# An antibody Fv against a Bacillus CdiI immunity protein

The binder covers a largely helical surface of a CdiI immunity protein domain-containing protein from Bacillus wiedmannii, where hydrophobic side chains lie among charged and polar ones. Every structure and outcome here is computed, judged from a predicted interface rather than measured.

Target sequence: MDKIPPILLTNIDTLDAVFQFLAGTFHQDTFYEDALKELLEETHKEYLQDAIVFLSEFLKNDYSSEEKREYIRYSADGIYFEGLEITPLEWLENIVEILKQTVRVY

Starting design: VH: QVQLKQSGPGLVQPSQSLSITCTVSGFPLISYPVHWVRQSPGKGLEWLGLIITSEIKSYSPAFISRLSISEDNSKSQVFFKMNSLQADDTAIYFCARDDLGNGVIAMAYWGQGTSVTVSS VL: DIVMTQSQKFMSTTVGDRVSITCKASQNVDDWLAWYQQKPGQSPKLLIYSATNRYTGVPDRFTGSGSGTDFTLTISNMQSEDLADYFCQQDYDVHSITFGGGTKLEIK

Structure prediction before any mutation:
């Protein structure tokens, strides 16, 4: 059983939503580009709008950058961030931005 | 390094179709919207459309009846096709990558442009 | 369509001066406005996004201001390499993105 990061003890509702989104979308059995394409094309606009909100709340919280990175790695365990050459925080910021643009186009 | 490289220039006869390929490198296509913009002396810069995925696209209302944008992620290519060209479609056509910032559309990386002349 | 108007087609200036280029939207576009620089024979280069934010690598002498319908790009301490065409662009309507007609900066 994975250790629960300390951040989970202080804002459970937002953190739970972030975990469910990341773990459900970017799990170990999927290829990253296919998972992202499927999310964008096959997910209701309303769910993408909700994800933008709770992901943005998580990114804006007063948690340290290290706590956020650790939680992102824990939640999106199918992602090899070293291969992407960006931090987990930068990656999640980019995910939020492509979600925003996709919602605007729908 | 991020690059967008467009297929070469064209002389197109009236009523024919224009096809341009934008080959990208330094980023995965699925992660960034790609736009098409043209530039002419008479009309300036005109946005033509964008593509995010094969199913998520937007076309300018002025061009939607004759414009098709598609992509092949495995080849890192975006394809532009416009039908029924006329003389006033003479322009330089650009592909451009959206830079993901603050949810706004800002095109930070541009192809070199494809000069298209209709007739003569 | 949202019409973006740059009323000055040409502006004469000298190195070291402060130059202000205006852009007016036909309706409210909030802060969804970008500024581009273009030199002859080159593709446009992004300067400003979200009305006021400098893109990475853009010198701090470029400042964007305004919101709603009235926007200004200001170049302080004009340099010779700043001689170019400048365009505004709105993305308030993602299905009909539009550009201003451009303003060309020239040396007096």
């Amino acid at each position: 059983m994975d250790k629960i990061p300390p951040i989970l003890l202080t804002n459970i509702d937002t953190l739970d939503a972030v975990f469910q989104f990341l773990a459900g979308t970017f799990h170990q059995d999927t290829f990253y580009e296919d998972a992202l394409k499927e999310l964008l094309e096959e997910t209701h606009k309303e769910y993408l709008q909700d994800a933008i909100v709770f992901l943005s709340e998580f990114l804006k919280n007063d948690y340290s950058s290290e706590e956020k990175r650790e939680y992102i790695r824990y939640s999106a365990d199918g992602i090899y961030f070293e291969g992407l050459e960006i931090t987990p925080l930068e990656w999640l910021e980019n995910i939020v931005e492509i979600l925003k643009q996709t919602v605007r186009v729908y | 390094q991020v690059q967008l490289k467009q297929s070469g220039p064209g002389l197109v006869q009236p009523s024919q179709s224009l096809s341009i390929t934008c080959t990208v490198s330094g980023f995965p296509l699925i992660s960034y919207p790609v736009h098409w913009v043209r530039q002419s002396p008479g009309k300036g810069l005109e946005w033509l459309g964008l593509i995010i995925t094969s199913e998520i696209k937007s076309y300018s209302p002025a061009f939607i009846s004759r414009l098709s944008i598609s992509e092949d992620n495995s080849k890192s290519q975006v394809f532009f096709k416009m039908n029924s060209l006329q003389a006033d479609d003479t322009a330089i056509y650009f592909c451009a990558r959206d830079d993901l910032g603050n949810g706004v559309i800002a095109m930070a990386y541009w192809g070199q442009g494809t000069s298209v002349t209709v007739s003569s | 369509d949202i019409v973006m108007t740059q009323s000055q087609k040409f502006m004469s200036t000298t190195v070291g001066d402060r130059v202000s280029i205006t852009c007016k939207a036909s309706q409210n576009v909030d802060d969804w406005l970008a500024w581009y620089q273009q030199k002859p024979g080159q593709s446009p280069k992004l300067l400003i996004y979200s009305a006021t934010n400098r893109y990475t690598g853009v010198p701090d002498r470029f400042t964007g201001s305004g919101s709603g319908t009235d926007f200004t790009l200001t170049i302080s301490n004009m340099q010779s390499e700043d001689l170019a065409d400048y365009f505004c662009q709105q993305d308030y309507d993602v299905h009909s993105i539009t550009f201003g007609g451009g303003t060309k900066l020239e040396i007096k």

HC and LC mark the binder's heavy and light chains, each numbered sequentially rather than by an antibody scheme. Residues without a chain label belong to the target. Each trial is compared with the parent sequence, the best design so far.

## CDR-H2 and CDR-L3 at the rim

Trial 1, HC E55D, leaves predicted affinity about the same. The glutamate lies against target E41, and the shorter aspartate keeps that contact and adds a backbone hydrogen bond. It also puts its negative charge near E41, which may cancel any benefit. The parent sequence stays.

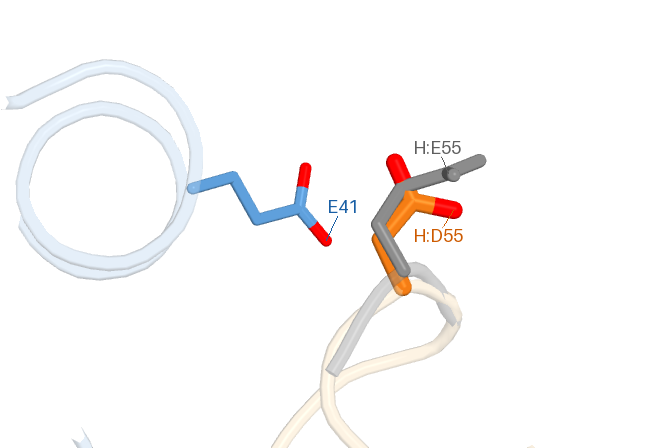
HC E55D beside target E41, with the old side chain gray, the new one orange and target residues blue. In every panel, a dashed line is a polar contact in that particular model; the text counts only contacts that most of the models share.

Trial 2, LC Y92D, comes out level in the prediction and is not kept. Tyrosine and aspartate both only graze target R104, probably too lightly for the opposite charge to help.

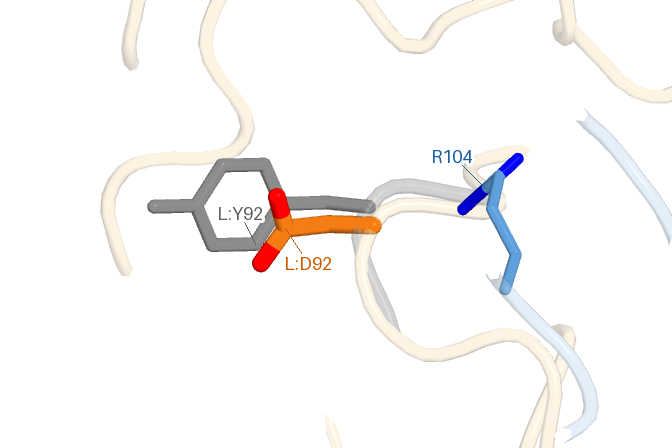
LC Y92D near target R104.

With HC I56F in trial 3, predicted affinity decreases sharply. Isoleucine nestles among target L40, E41, T102, V105 and Y106, whereas phenylalanine loses L40 and V105. HC L100 also leaves E97 and I98. The rigid ring seems to fit this hydrophobic patch poorly, and isoleucine stays.

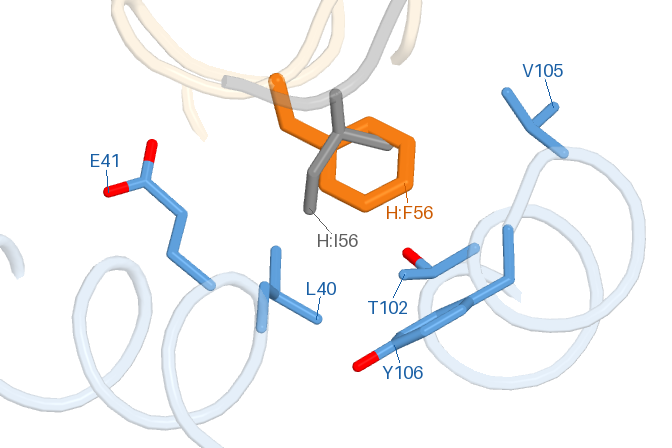
HC I56F among target L40, E41, T102, V105 and Y106.

## CDR-H2 and CDR-H3 along the C-terminal helix

Trial 4, HC V104T, comes out ahead in the prediction and becomes the parent sequence. Valine brushes target Q101 and R104, and threonine brushes only R104, so the contacts do not explain the gain. A hydroxyl in place of a methyl may suit these polar surroundings.

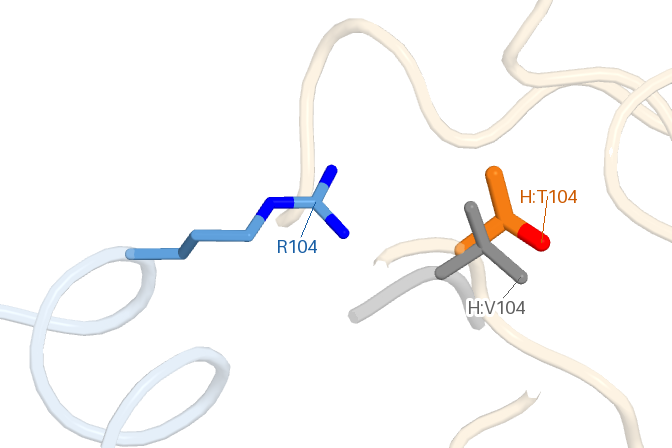
HC V104T near target R104.

In trial 5, HC I52N falls far behind in the prediction and is dropped. Isoleucine rests against target I98, Q101, T102 and V105, but the asparagine variant cannot be placed reliably on the target. Its contacts are therefore uncertain, though a polar amide is plausibly a poor replacement on this largely hydrophobic surface.

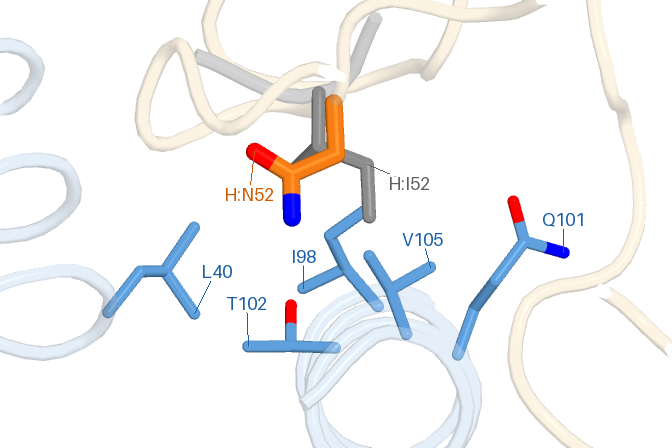
HC I52N, with the variant laid onto the earlier design's pose, beside target L40, I98, Q101, T102 and V105.

HC N102G, in trial 6, makes little difference to predicted affinity. Asparagine is only in faint contact with target E97 in this parent sequence, and glycine hydrogen-bonds to it through the backbone. The side chain appears dispensable here, but removing it brings no gain, so it stays.

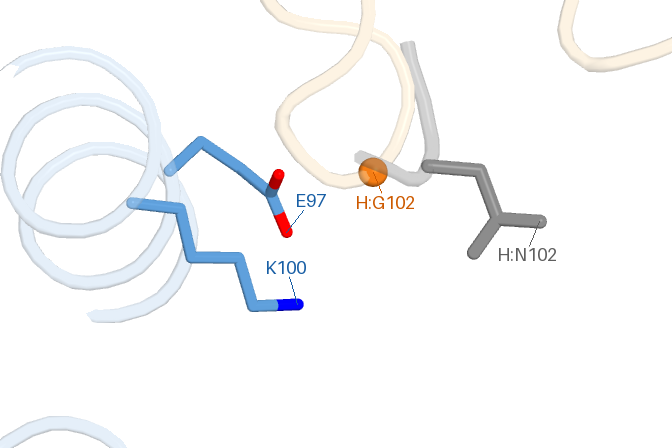
HC N102G near target E97 and K100.

Trial 7 makes the substitution HC I105F, and predicted affinity increases. Isoleucine hardly reaches target Q101 and R104, while phenylalanine lies against both and against V105. The ring likely fills spare room along the carbon-rich parts of these side chains. Other contacts rearrange too: HC G101 gains a backbone hydrogen bond to E97, and HC L50 loses V105. This variant becomes the parent sequence.

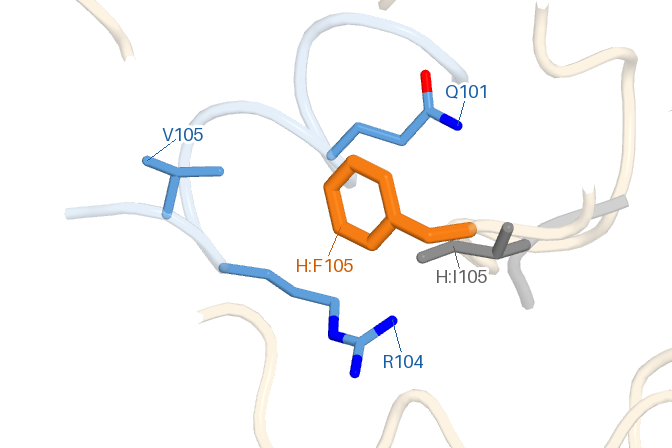
HC I105F beside target Q101, R104 and V105.

## CDR-H1 and its neighbouring loops

Trial 8 combines HC Y32L and HC D98T and comes out ahead in the prediction. At HC 32, the tyrosine's hydrogen bond to target N94 gives way to leucine packing against E97 and I98. At HC 98, threonine preserves the aspartate's hydrogen bond to Q101 without a charge. Better hydrophobic cover and less negative charge near an acidic surface could both help, but their effects cannot be separated. Both substitutions are carried forward.

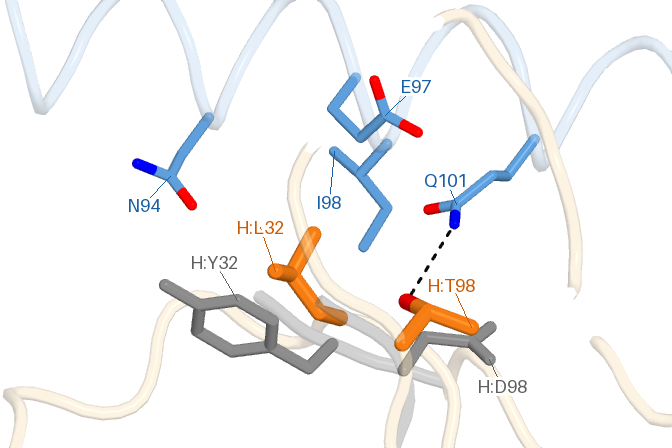
HC Y32L and HC D98T with target N94, E97, I98 and Q101.

For HC I30M with HC I52N, in trial 9, predicted affinity decreases steeply. At HC 30, isoleucine touches target W91, N94 and I95, and methionine trades N94 for target Y32 and I98. At HC 52, asparagine loses I98 and V105 and only skims L40 and T102, while HC T53 loses K37 and E41. Trial 5 suggests that the asparagine could account for the decline, leaving methionine's own effect unknown. Neither is kept.

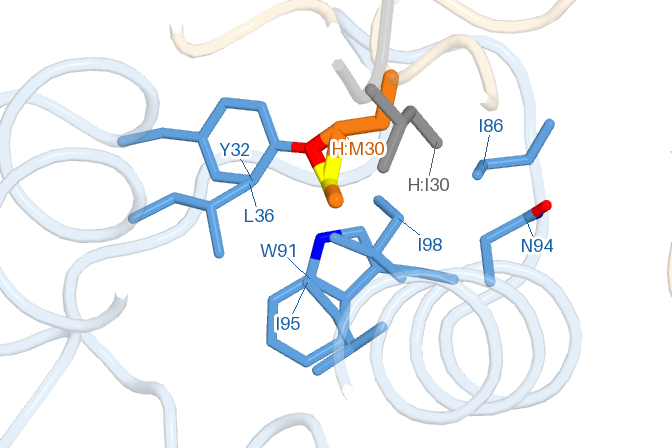
HC I30M among target Y32, L36, I86, W91, N94, I95 and I98.

## The edges of CDR-L3 and CDR-H2

Trial 10, LC Y92R, finishes about even in the prediction and is set aside. Arginine, like tyrosine, has only glancing contact with target R104. Neither charge tried here matters much, which suggests a position on the fringe of the interface.

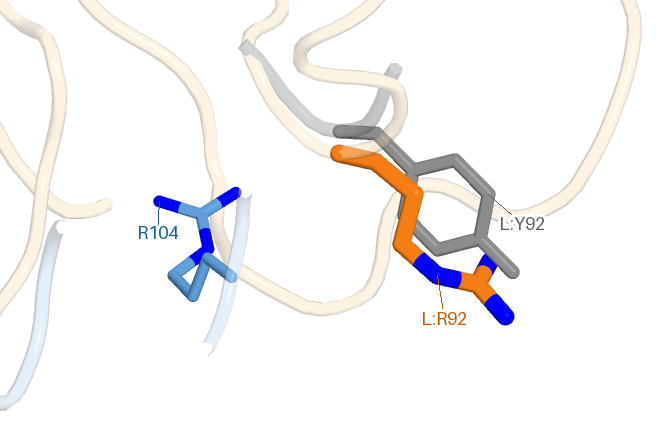
LC Y92R near target R104.

Trial 11 pairs HC S54I with HC K57L, and predicted affinity decreases. At HC 54, isoleucine forfeits the serine's hydrogen bond to target K37 and scarcely meets E41. At HC 57, leucine is as marginal to V105 as lysine is. HC E55 also loses its backbone hydrogen bond to E41. The pair seems to give up polar bonds without gaining packing, and both are dropped.

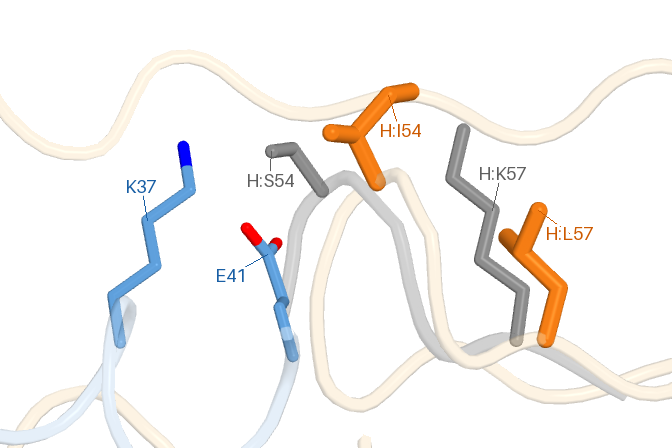
HC S54I and HC K57L, with target K37 and E41.

## The CDR-H3 loop

HC G101D puts trial 12 behind in the prediction. Glycine hydrogen-bonds to target E97 through its backbone, whereas aspartate loses that bond and brings a like charge close to E97. Repulsion is a likely cause, and HC L32 also slips off E97. Glycine stays.

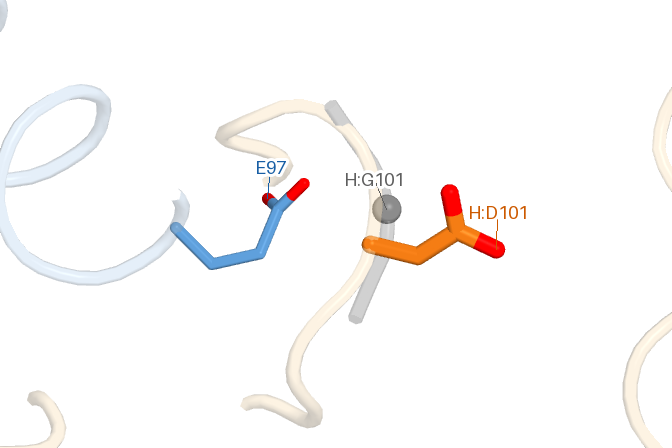
HC G101D beside target E97.

Predicted affinity decreases greatly with HC T104I in trial 13. In this parent sequence, threonine makes a backbone hydrogen bond to target Q101. Isoleucine has no stable target contact, and the binder shifts, taking HC L32 away from E97 and I98. Together with trial 4, this suggests that a small polar side chain supports the loop better than a hydrophobic one. Threonine stays.

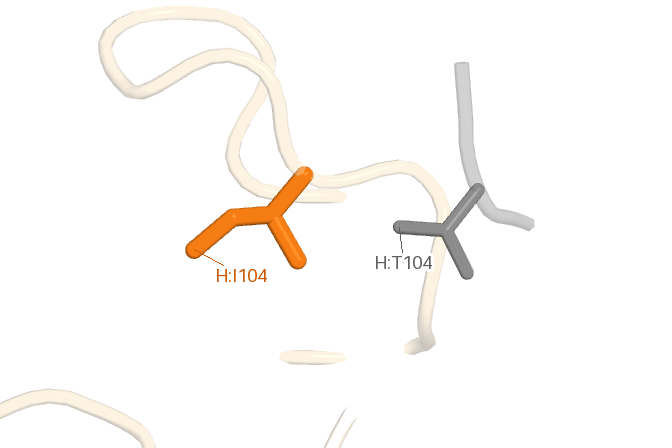
HC T104I, with the old binder laid onto the new pose and no target residue close enough to draw.

## Where CDR-H1 meets CDR-H2

Trial 14, HC S31I with HC I52L, comes out behind in the prediction. At HC 31, serine just brushes target I98, while isoleucine reaches L36, K37 and L40. At HC 52, leucine exchanges I98 and V105 for T102. HC L32 also loses E97 and I98. The new packing apparently fails to repay these losses, though neither substitution can be singled out. Both are dropped.

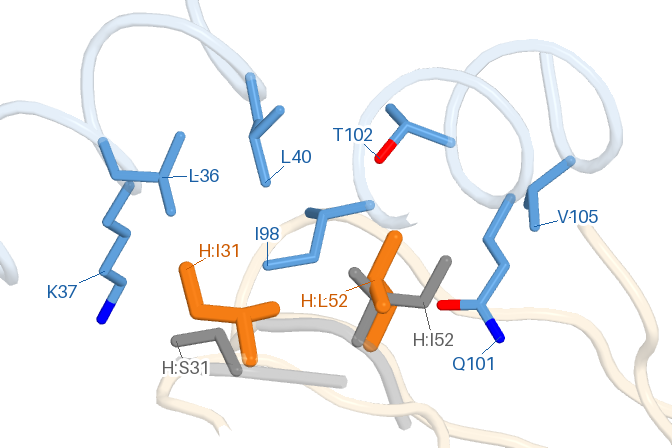
HC S31I and HC I52L among target L36, K37, L40, I98, Q101, T102 and V105.

With HC P33L in trial 15, predicted affinity decreases. Both side chains rest against target Q101, but HC L32 and HC I52 lose I98, despite a new salt bridge from HC E71 to K37. Proline may hold the loop in a shape that seats its neighbours, and it stays.

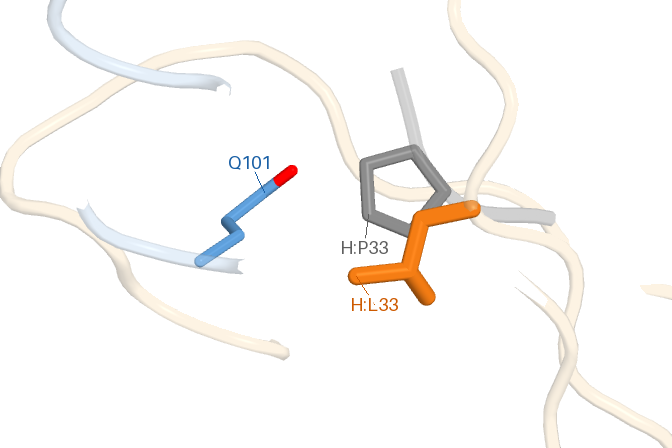
HC P33L beside target Q101.

## What the target asks of a binder

The best design is the one from trial 8. It carries HC Y32L, D98T, V104T and I105F, and comes out far ahead of the start, with a confidently predicted interface.

Final design: VH: QVQLKQSGPGLVQPSQSLSITCTVSGFPLISLPVHWVRQSPGKGLEWLGLIITSEIKSYSPAFISRLSISEDNSKSQVFFKMNSLQADDTAIYFCARTDLGNGTFAMAYWGQGTSVTVSS VL: DIVMTQSQKFMSTTVGDRVSITCKASQNVDDWLAWYQQKPGQSPKLLIYSATNRYTGVPDRFTGSGSGTDFTLTISNMQSEDLADYFCQQDYDVHSITFGGGTKLEIK

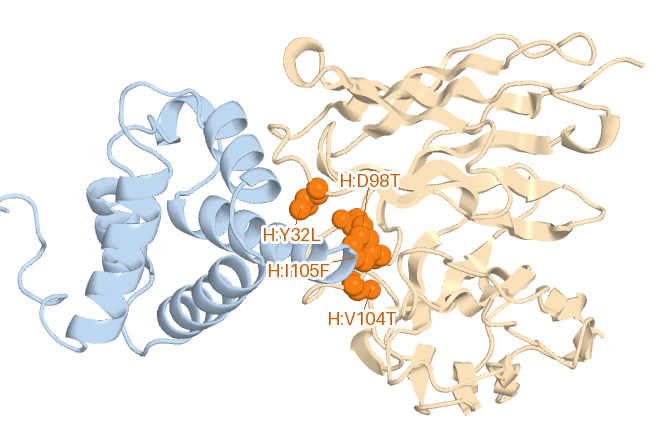
The final complex, with the target pale blue, the binder pale orange and side chains that differ from the start as orange spheres.

The predictions favor close-fitting hydrophobic cover for target I98, V105 and L40: isoleucines at HC 52 and 56, leucine at HC 32 (tested only alongside HC D98T), and phenylalanine at HC 105. Proline suits HC 33, and HC I30 covers W91 and I95.

Around this core, they favor small residues that hydrogen-bond. HC T53 and S54 engage target E41 and K37, HC T98 and the HC T104 backbone engage Q101, and the backbone of HC 101 to 103 holds E97. LC W32, D91, V94 and H95 surround R104 and V105 in the model, although none was varied.

The predictions argue against asparagine at HC 52, an aromatic ring at HC 56, an acid at HC 101 and a larger hydrophobic side chain at HC 104. Changing the charge at LC 92 offers no predicted benefit.